# Shaping a Minibinder Against the YdaS Antitoxin

A helical threonine lies at the heart of this site on YdaS, the antitoxin of the YdaST toxin-antitoxin system from Burkholderiales. The starting design, an 83-residue minibinder, meets that threonine with aromatic rings and a hydrogen bond.

Target sequence: MNSFSDALETFGGPGKLARSLGITTQAVCFWRDGKRRIPADQCYRIERAMGGLITRQVLRPKDWQEIWPELVAGYGEPAEPLAAVMMAPAGEGG

Starting binder: PPSAHLSERQARRLLRRILRELRRHFPGFFFPMGEGYEEQNEFNFEALLNFGRKKRMISKSTARFLKRNKKKYIRIVLELQAQ

Computed backbone of the complex, before any changes:
């Protein structure tokens, strides 16, 4: 439903995105048509340039979790608070 | 002359409605805040109007009016988004 092609139509076309990114319209069309894999660093530029009409996860569906683990639900949530595991021996011998 | 077609209150209500509907379809859509985003926000504003036109939420003449006055209405959208 929210494919790159659909998002591009809403945005105003591949030429408009190409102008925003400073690349050729042909390059954007190759990405849209799946003729070339979108490099990971371009995915964020695309997401930002299109104001979030498309996301990095949709642009790299097979491996976004490995590229941007911070986007996985629950990332960085503490499993257990530190206070419950208070260290009995403190010191460090010099 | 001032636009007799749309008061600022009417425009704010319309833009809020289009933005809400667009975000139902594209949940990550947003206007970046801060200095240096003027060109990006112009692109995003055009996308917002394109969406409203495609969904028949605004007329061609209304979209043209909003686009002609985009600086004012982008500021309004930023205010709506910050709420």
């Amino acid at each position: 439903m929210n494919s790159f092609s659909d998002a591009l139509e809403t945005f105003g076309g591949p030429g408009k995105l190409a102008r925003s990114l400073g690349i050729t319209t042909q390059a954007v069309c190759f990405w849209r048509d799946g003729k070339r894999r979108i490099p990971a660093d371009q995915c964020y530029r695309i997401e930002r340039a299109m104001g979030g009409l498309i996301t990095r996860q949709v642009l790299r569906p097979k491996d976004w979790q490995e590229i941007w683990p911070e986007l996985v639900a629950g990332y960085g949530e503490p499993a257990e608070p530190l206070a419950a595991v208070m260290m009995a021996p403190a010191g460090e011998g010099g | 002359p001032p636009s007799a077609h749309l008061s600022e209150r009417q425009a704010r209500r319309l833009l809020r409605r289009i933005l809400r509907e667009l975000r139902r379809h594209f949940p990550g859509f947003f206007f970046p805040m801060g200095e240096g985003y003027e060109e990006q926000n112009e692109f995003n504003f055009e996308a917002l109007l394109n969406f409203g036109r495609k969904k028949r939420m605004i007329s061609k003449s209304t979209a043209r009016f909003l686009k002609r006055n985009k600086k004012k209405y982008i500021r309004i959208v930023l205010e709506l988004q910050a709420q």

Every structure here is a computed model, and every verdict on binding comes from calculation rather than experiment. Each variant introduces one binder mutation into the template, meaning the best design so far.

## The loop and helix 2

Problem: What does Phe26Ile do in the binder's loop?

Solution: It brings a large predicted loss. Phe26 rests against target Ala7, Thr10 and Leu53, whereas the isoleucine variant cannot be placed reliably on the target. Both side chains are hydrophobic, so the ring's reach and flat shape probably matter.

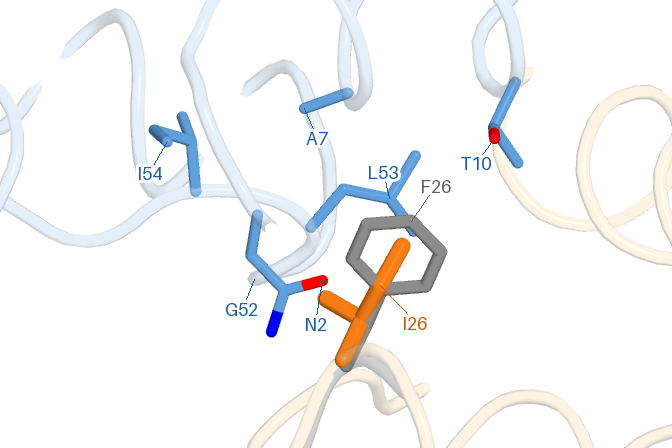
Phe26Ile laid onto the template's pose, with the old side chain gray, the new one orange, and target residues including Ala7, Thr10 and Leu53 blue. Throughout, dashed lines are the polar contacts of just the one model drawn; only those that persist from model to model count as bonds in the text.

Problem: How does Asn50Ala, in helix 2, compare with the template?

Solution: It is far inferior by the score. Asn50 hydrogen-bonds to the backbone of target Thr10, which alanine's methyl group cannot do. Losing that anchor may be why the modelled complex becomes uncertain.

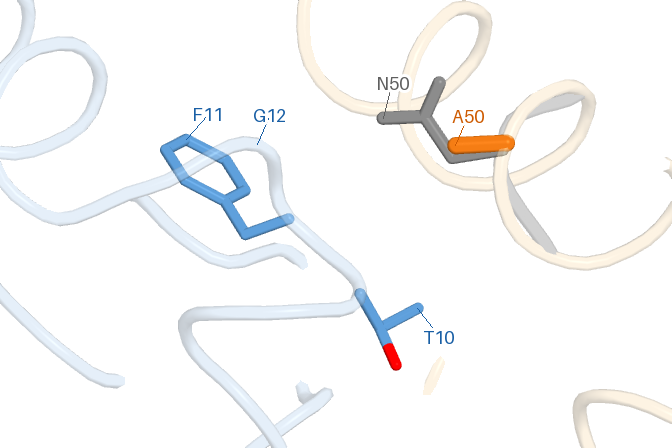
Asn50Ala overlaid on the template's pose, beside target Thr10, Phe11 and Gly12.

Problem: What follows from Gln40His, earlier in the same helix?

Solution: The mutation is predicted to be highly damaging. Gln40 lies against target Ala49 and hydrogen-bonds to its backbone, and with histidine no dependable binding arrangement emerges. The stiffer ring may be unable to put a donor where glutamine's amide reaches.

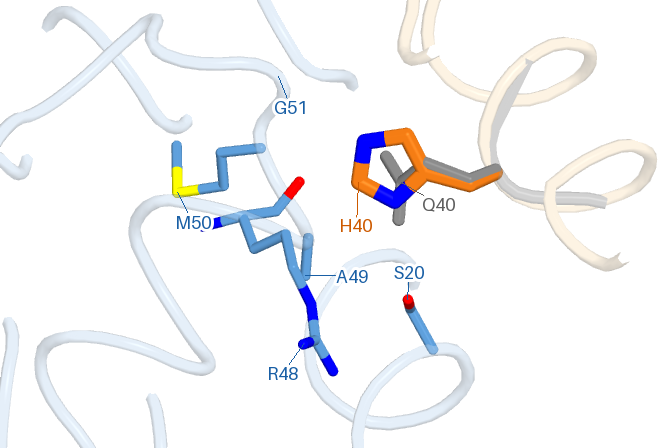
Gln40His overlaid on the template's pose, near target Arg48, Ala49 and Met50.

Problem: How does Lys54Arg fare in helix 2?

Solution: It is predicted to be neutral, and the template keeps lysine. Either residue forms a salt bridge with target Glu9, suggesting that positive charge counts for more than the shape of the group carrying it.

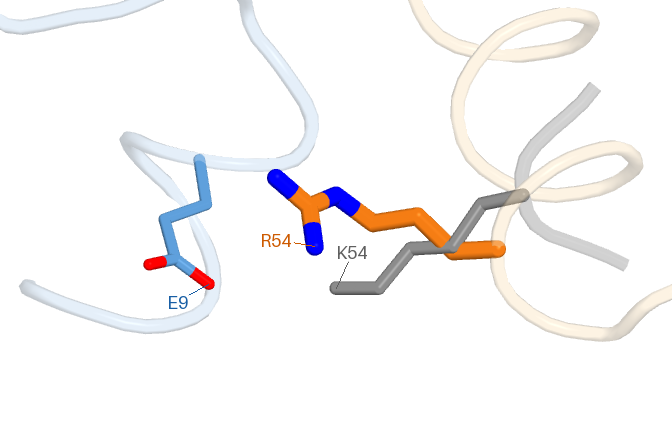
Lys54Arg beside target Glu9.

Problem: What is the effect of Phe51Ile, also in helix 2?

Solution: It is predicted to be strongly deleterious. Phe51 presses against target Thr10, while the variant's placement is unresolved. A shorter, branched side chain presumably cannot cover the threonine as the ring does.

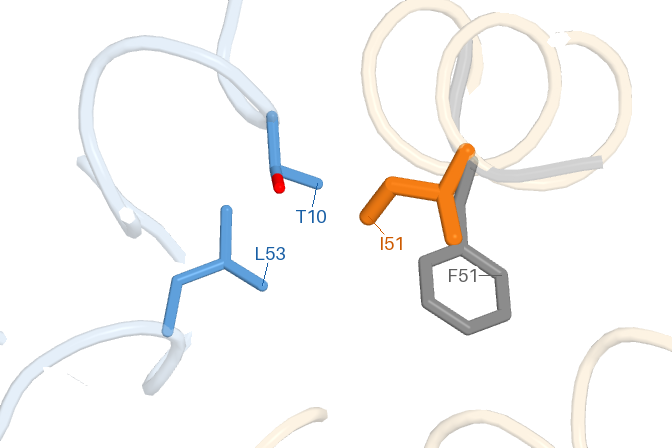
Phe51Ile overlaid on the template's pose, with target Thr10 and Leu53.

## Backbone pairing and the charged edge

Problem: What happens with Phe30Arg in the loop?

Solution: The result is a predicted gain, and Arg30 joins the template. Phe30 leans on target Gly51 and shares a backbone hydrogen bond with it. Arginine keeps the bond but gives up the packing, so the contacts do not explain the gain. A polar side chain may simply suit this spot.

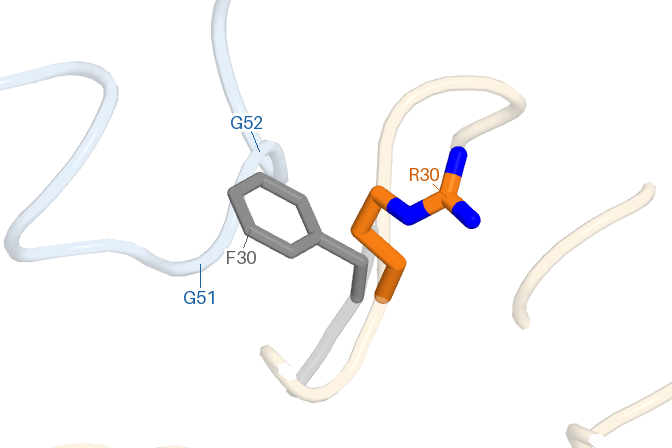
Phe30Arg beside target Gly51 and Gly52.

Problem: How does the neighboring mutation Phe29Asp fare?

Solution: It is far inferior by the score. Phe29 pairs its backbone with target Gly52 and nestles against target Leu53, but the aspartate variant finds no convincing position. A carboxylate is probably a poor partner for that leucine.

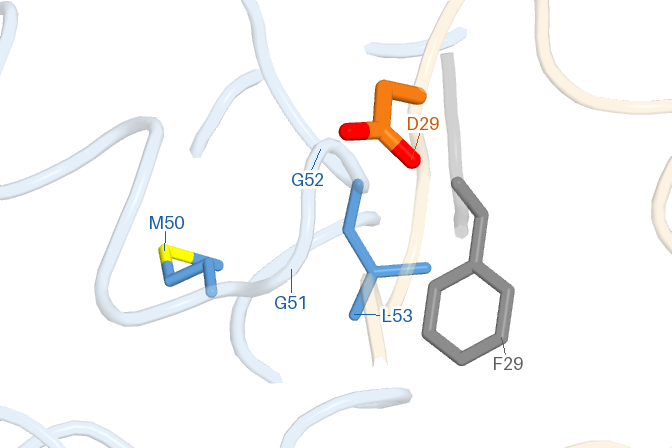
Phe29Asp overlaid on the template's pose, near target Gly52 and Leu53.

Problem: What does Lys54Tyr do in helix 2?

Solution: It produces a large predicted loss. Uncharged tyrosine cannot replace lysine's salt bridge to target Glu9, and the modelled binding mode becomes unreliable. Since arginine is tolerated here, the missing charge is a likely cause.

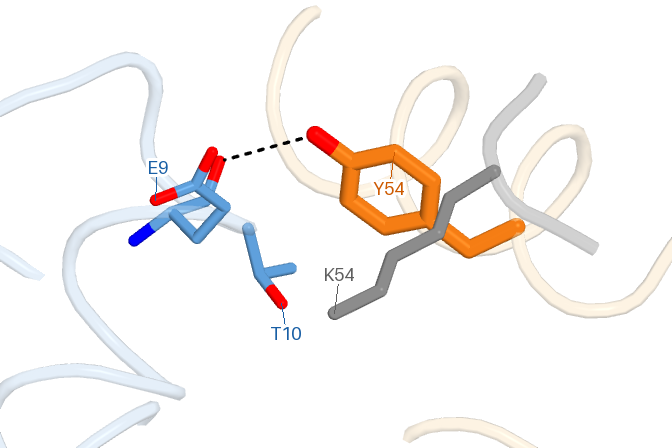
Lys54Tyr with target Glu9 and Thr10.

Problem: How does the loop respond to Arg30His?

Solution: The mutation is predicted to be tolerated, without a gain, so Arg30 stays. The hydrogen bond to target Gly51 persists, as is reasonable for a bond between main-chain atoms. Histidine is mostly uncharged at neutral pH, so a full positive charge seems unnecessary.

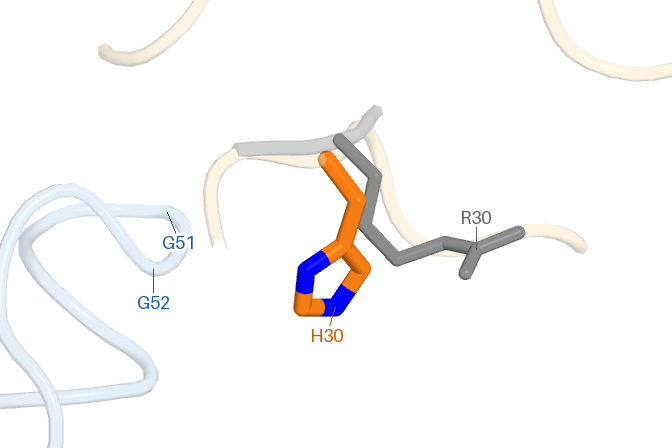
Arg30His beside target Gly51 and Gly52.

Problem: What comes of Glu39Gly in helix 2?

Solution: It is predicted to be neutral and is not carried forward. Neither residue touches the target consistently. Elsewhere, binder Phe43 loses its contact with target Ser20, which suggests that this contact contributes little.

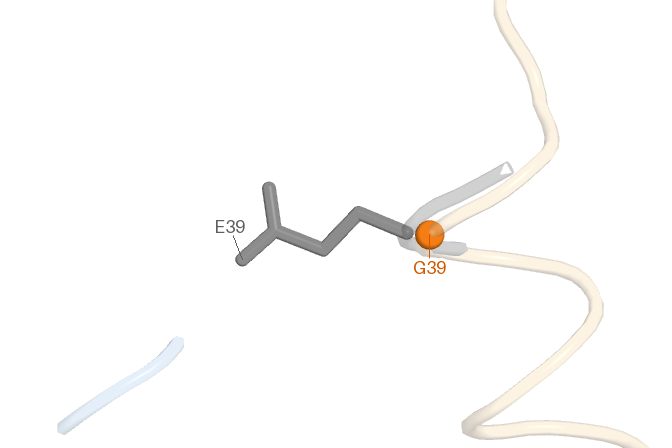
Glu39Gly, with no target residue close enough to be drawn.

Problem: How does Phe29Val compare in the loop?

Solution: It is predicted to be severely damaging. The template's backbone bond to target Gly52 and packing against target Leu53 give way to an ill-defined complex. With both valine and aspartate disfavored, this position appears to need size or an aromatic face as well as hydrophobicity.

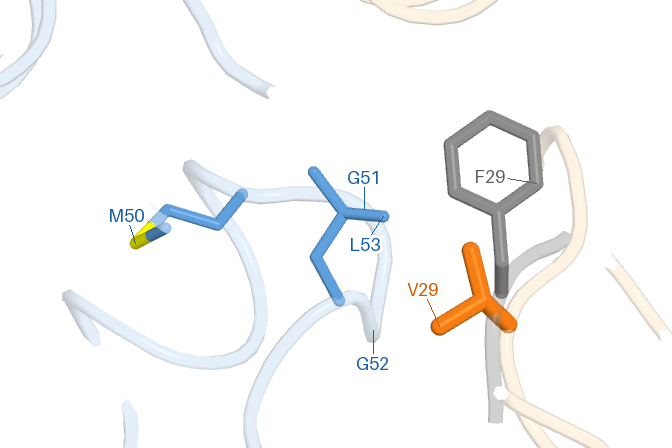
Phe29Val overlaid on the template's pose, near target Gly52 and Leu53.

## The helices and the loop between them

Problem: What does Phe51Asp do in helix 2?

Solution: The variant is far inferior by the score. The ring that covers target Thr10 is gone, and no trustworthy placement remains. Aspartate and isoleucine differ greatly yet fare alike here, pointing to the missing ring as the shared cause.

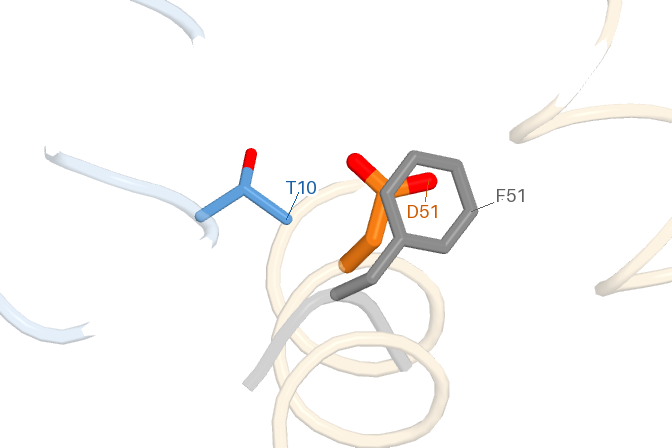
Phe51Asp beside target Thr10.

Problem: What is the effect of Glu46Asp in the same helix?

Solution: It is predicted to be beneficial, and Asp46 enters the template alongside Arg30. Both acids form a salt bridge with target Lys16. Aspartate is one methylene shorter and may give up less freedom in making that pair, although the contacts alone do not show why it is preferred.

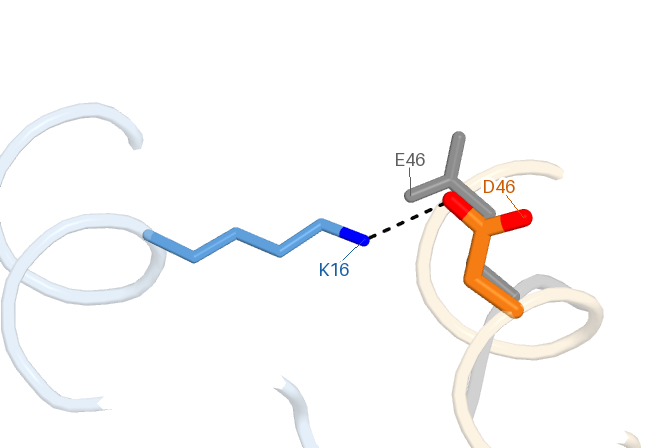
Glu46Asp beside target Lys16.

Problem: How does Arg30Gln fare in the loop?

Solution: It gives a predicted loss, so arginine remains. The backbone bond to target Gly51 survives, as with every residue tried here, leaving the difference unexplained. Polarity alone seems insufficient, since histidine roughly matches arginine and glutamine does not.

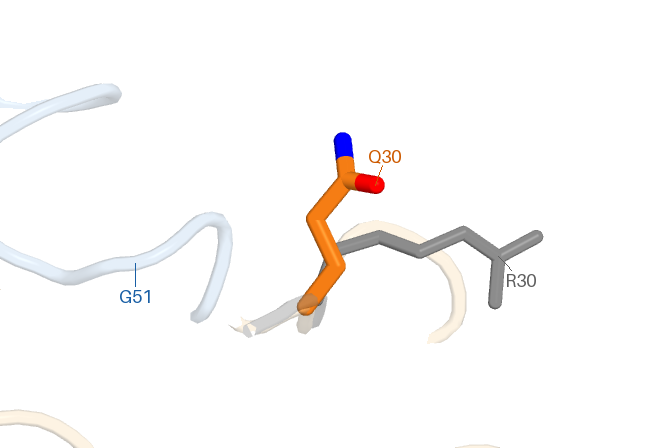
Arg30Gln beside target Gly51.

Problem: What follows from Leu22Asp in helix 1?

Solution: It is predicted to be strongly deleterious. Leu22 only grazes target Leu53, yet the variant cannot be positioned with any certainty. So slight a contact hardly accounts for this. The leucine may support the binder's own fold, or a charge may be unwelcome beside the hydrophobic patch.

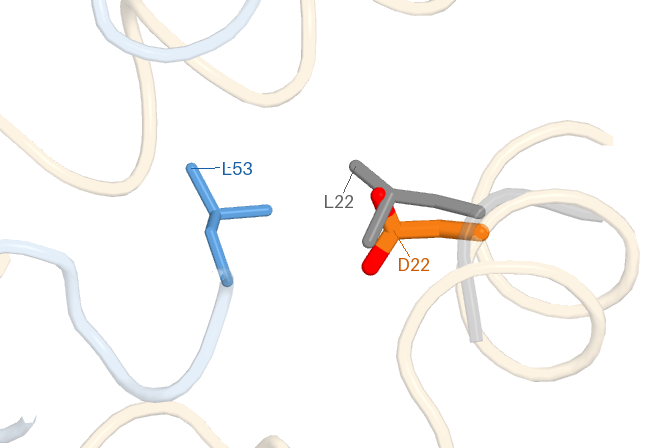
Leu22Asp overlaid on the template's pose, near target Leu53.

Problem: What happens with Phe43Leu in helix 2?

Solution: The variant is superior by the score and becomes the template. Phe43 touches target Phe11, Lys16 and Ser20, whereas leucine retains only the contact with Phe11. The smaller side chain may fit more comfortably against that ring, so a wider spread of contacts is not necessarily an advantage.

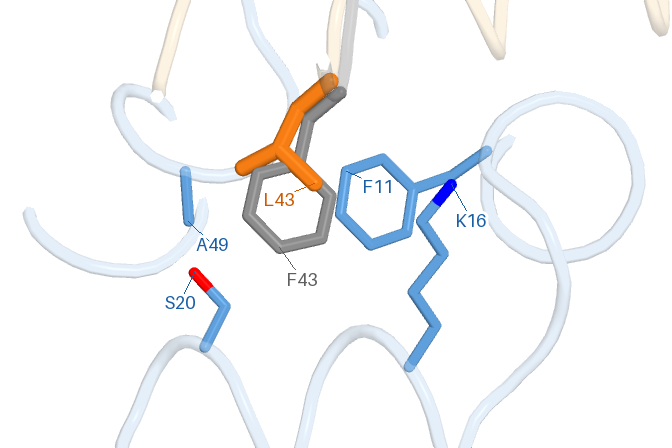
Phe43Leu among target Phe11, Lys16, Ser20 and Ala49.

Problem: How does the loop respond to Phe26Tyr?

Solution: The mutation is predicted to be neutral, and Phe26 stays. In this template, Phe26 contacts target Asn2, Asp6, Ala7, Thr10 and Leu53. Tyrosine keeps all but Asp6 and adds a hydrogen bond to target Thr10, while binder Ala47 loses its contact with that threonine. These changes may cancel, and the contrast with isoleucine suggests that the ring is what matters.

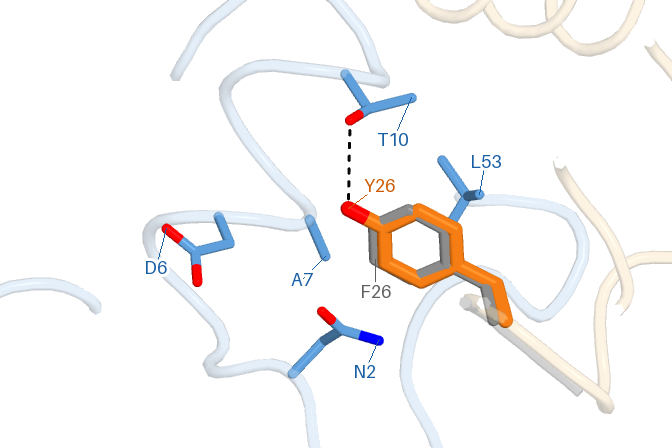
Phe26Tyr among target Asn2, Asp6, Ala7, Thr10 and Leu53.

## The whole interface

The best design is Phe30Arg + Phe43Leu + Glu46Asp. It is far superior to the starting binder by the score, and its interface is modelled with confidence.

Final binder: PPSAHLSERQARRLLRRILRELRRHFPGFRFPMGEGYEEQNELNFDALLNFGRKKRMISKSTARFLKRNKKKYIRIVLELQAQ

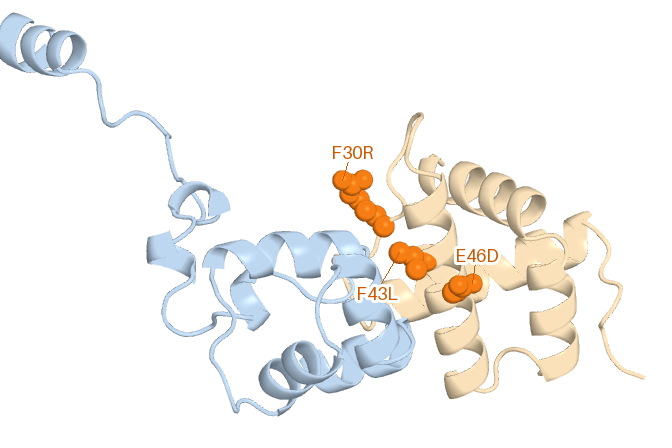
The final complex, with the target pale blue, the binder pale orange, and the side chains from Phe30Arg + Phe43Leu + Glu46Asp as orange spheres.

At the center of the site, the predictions favor aromatic rings over target Thr10 and Leu53: phenylalanine or tyrosine at binder position 26, and phenylalanine at 29 and 51. Against target Phe11, they prefer leucine to phenylalanine at binder position 43.

They also favor hydrogen bonds to the target's backbone. Binder Gln40 reaches target Arg48 and Ala49, binder Asn50 reaches target Thr10, and the binder's main chain at 29 and 30 pairs with target Gly52 and Gly51. Arginine or histidine suits position 30. Complementary charges complete the interface, with aspartate at binder position 46 facing target Lys16, and lysine or arginine at 54 facing target Glu9.

In the binder, the predictions argue against replacing the central rings with smaller branched or acidic side chains, giving up the amides at 40 and 50, removing the positive charge at 54, or putting an acid in place of Leu22.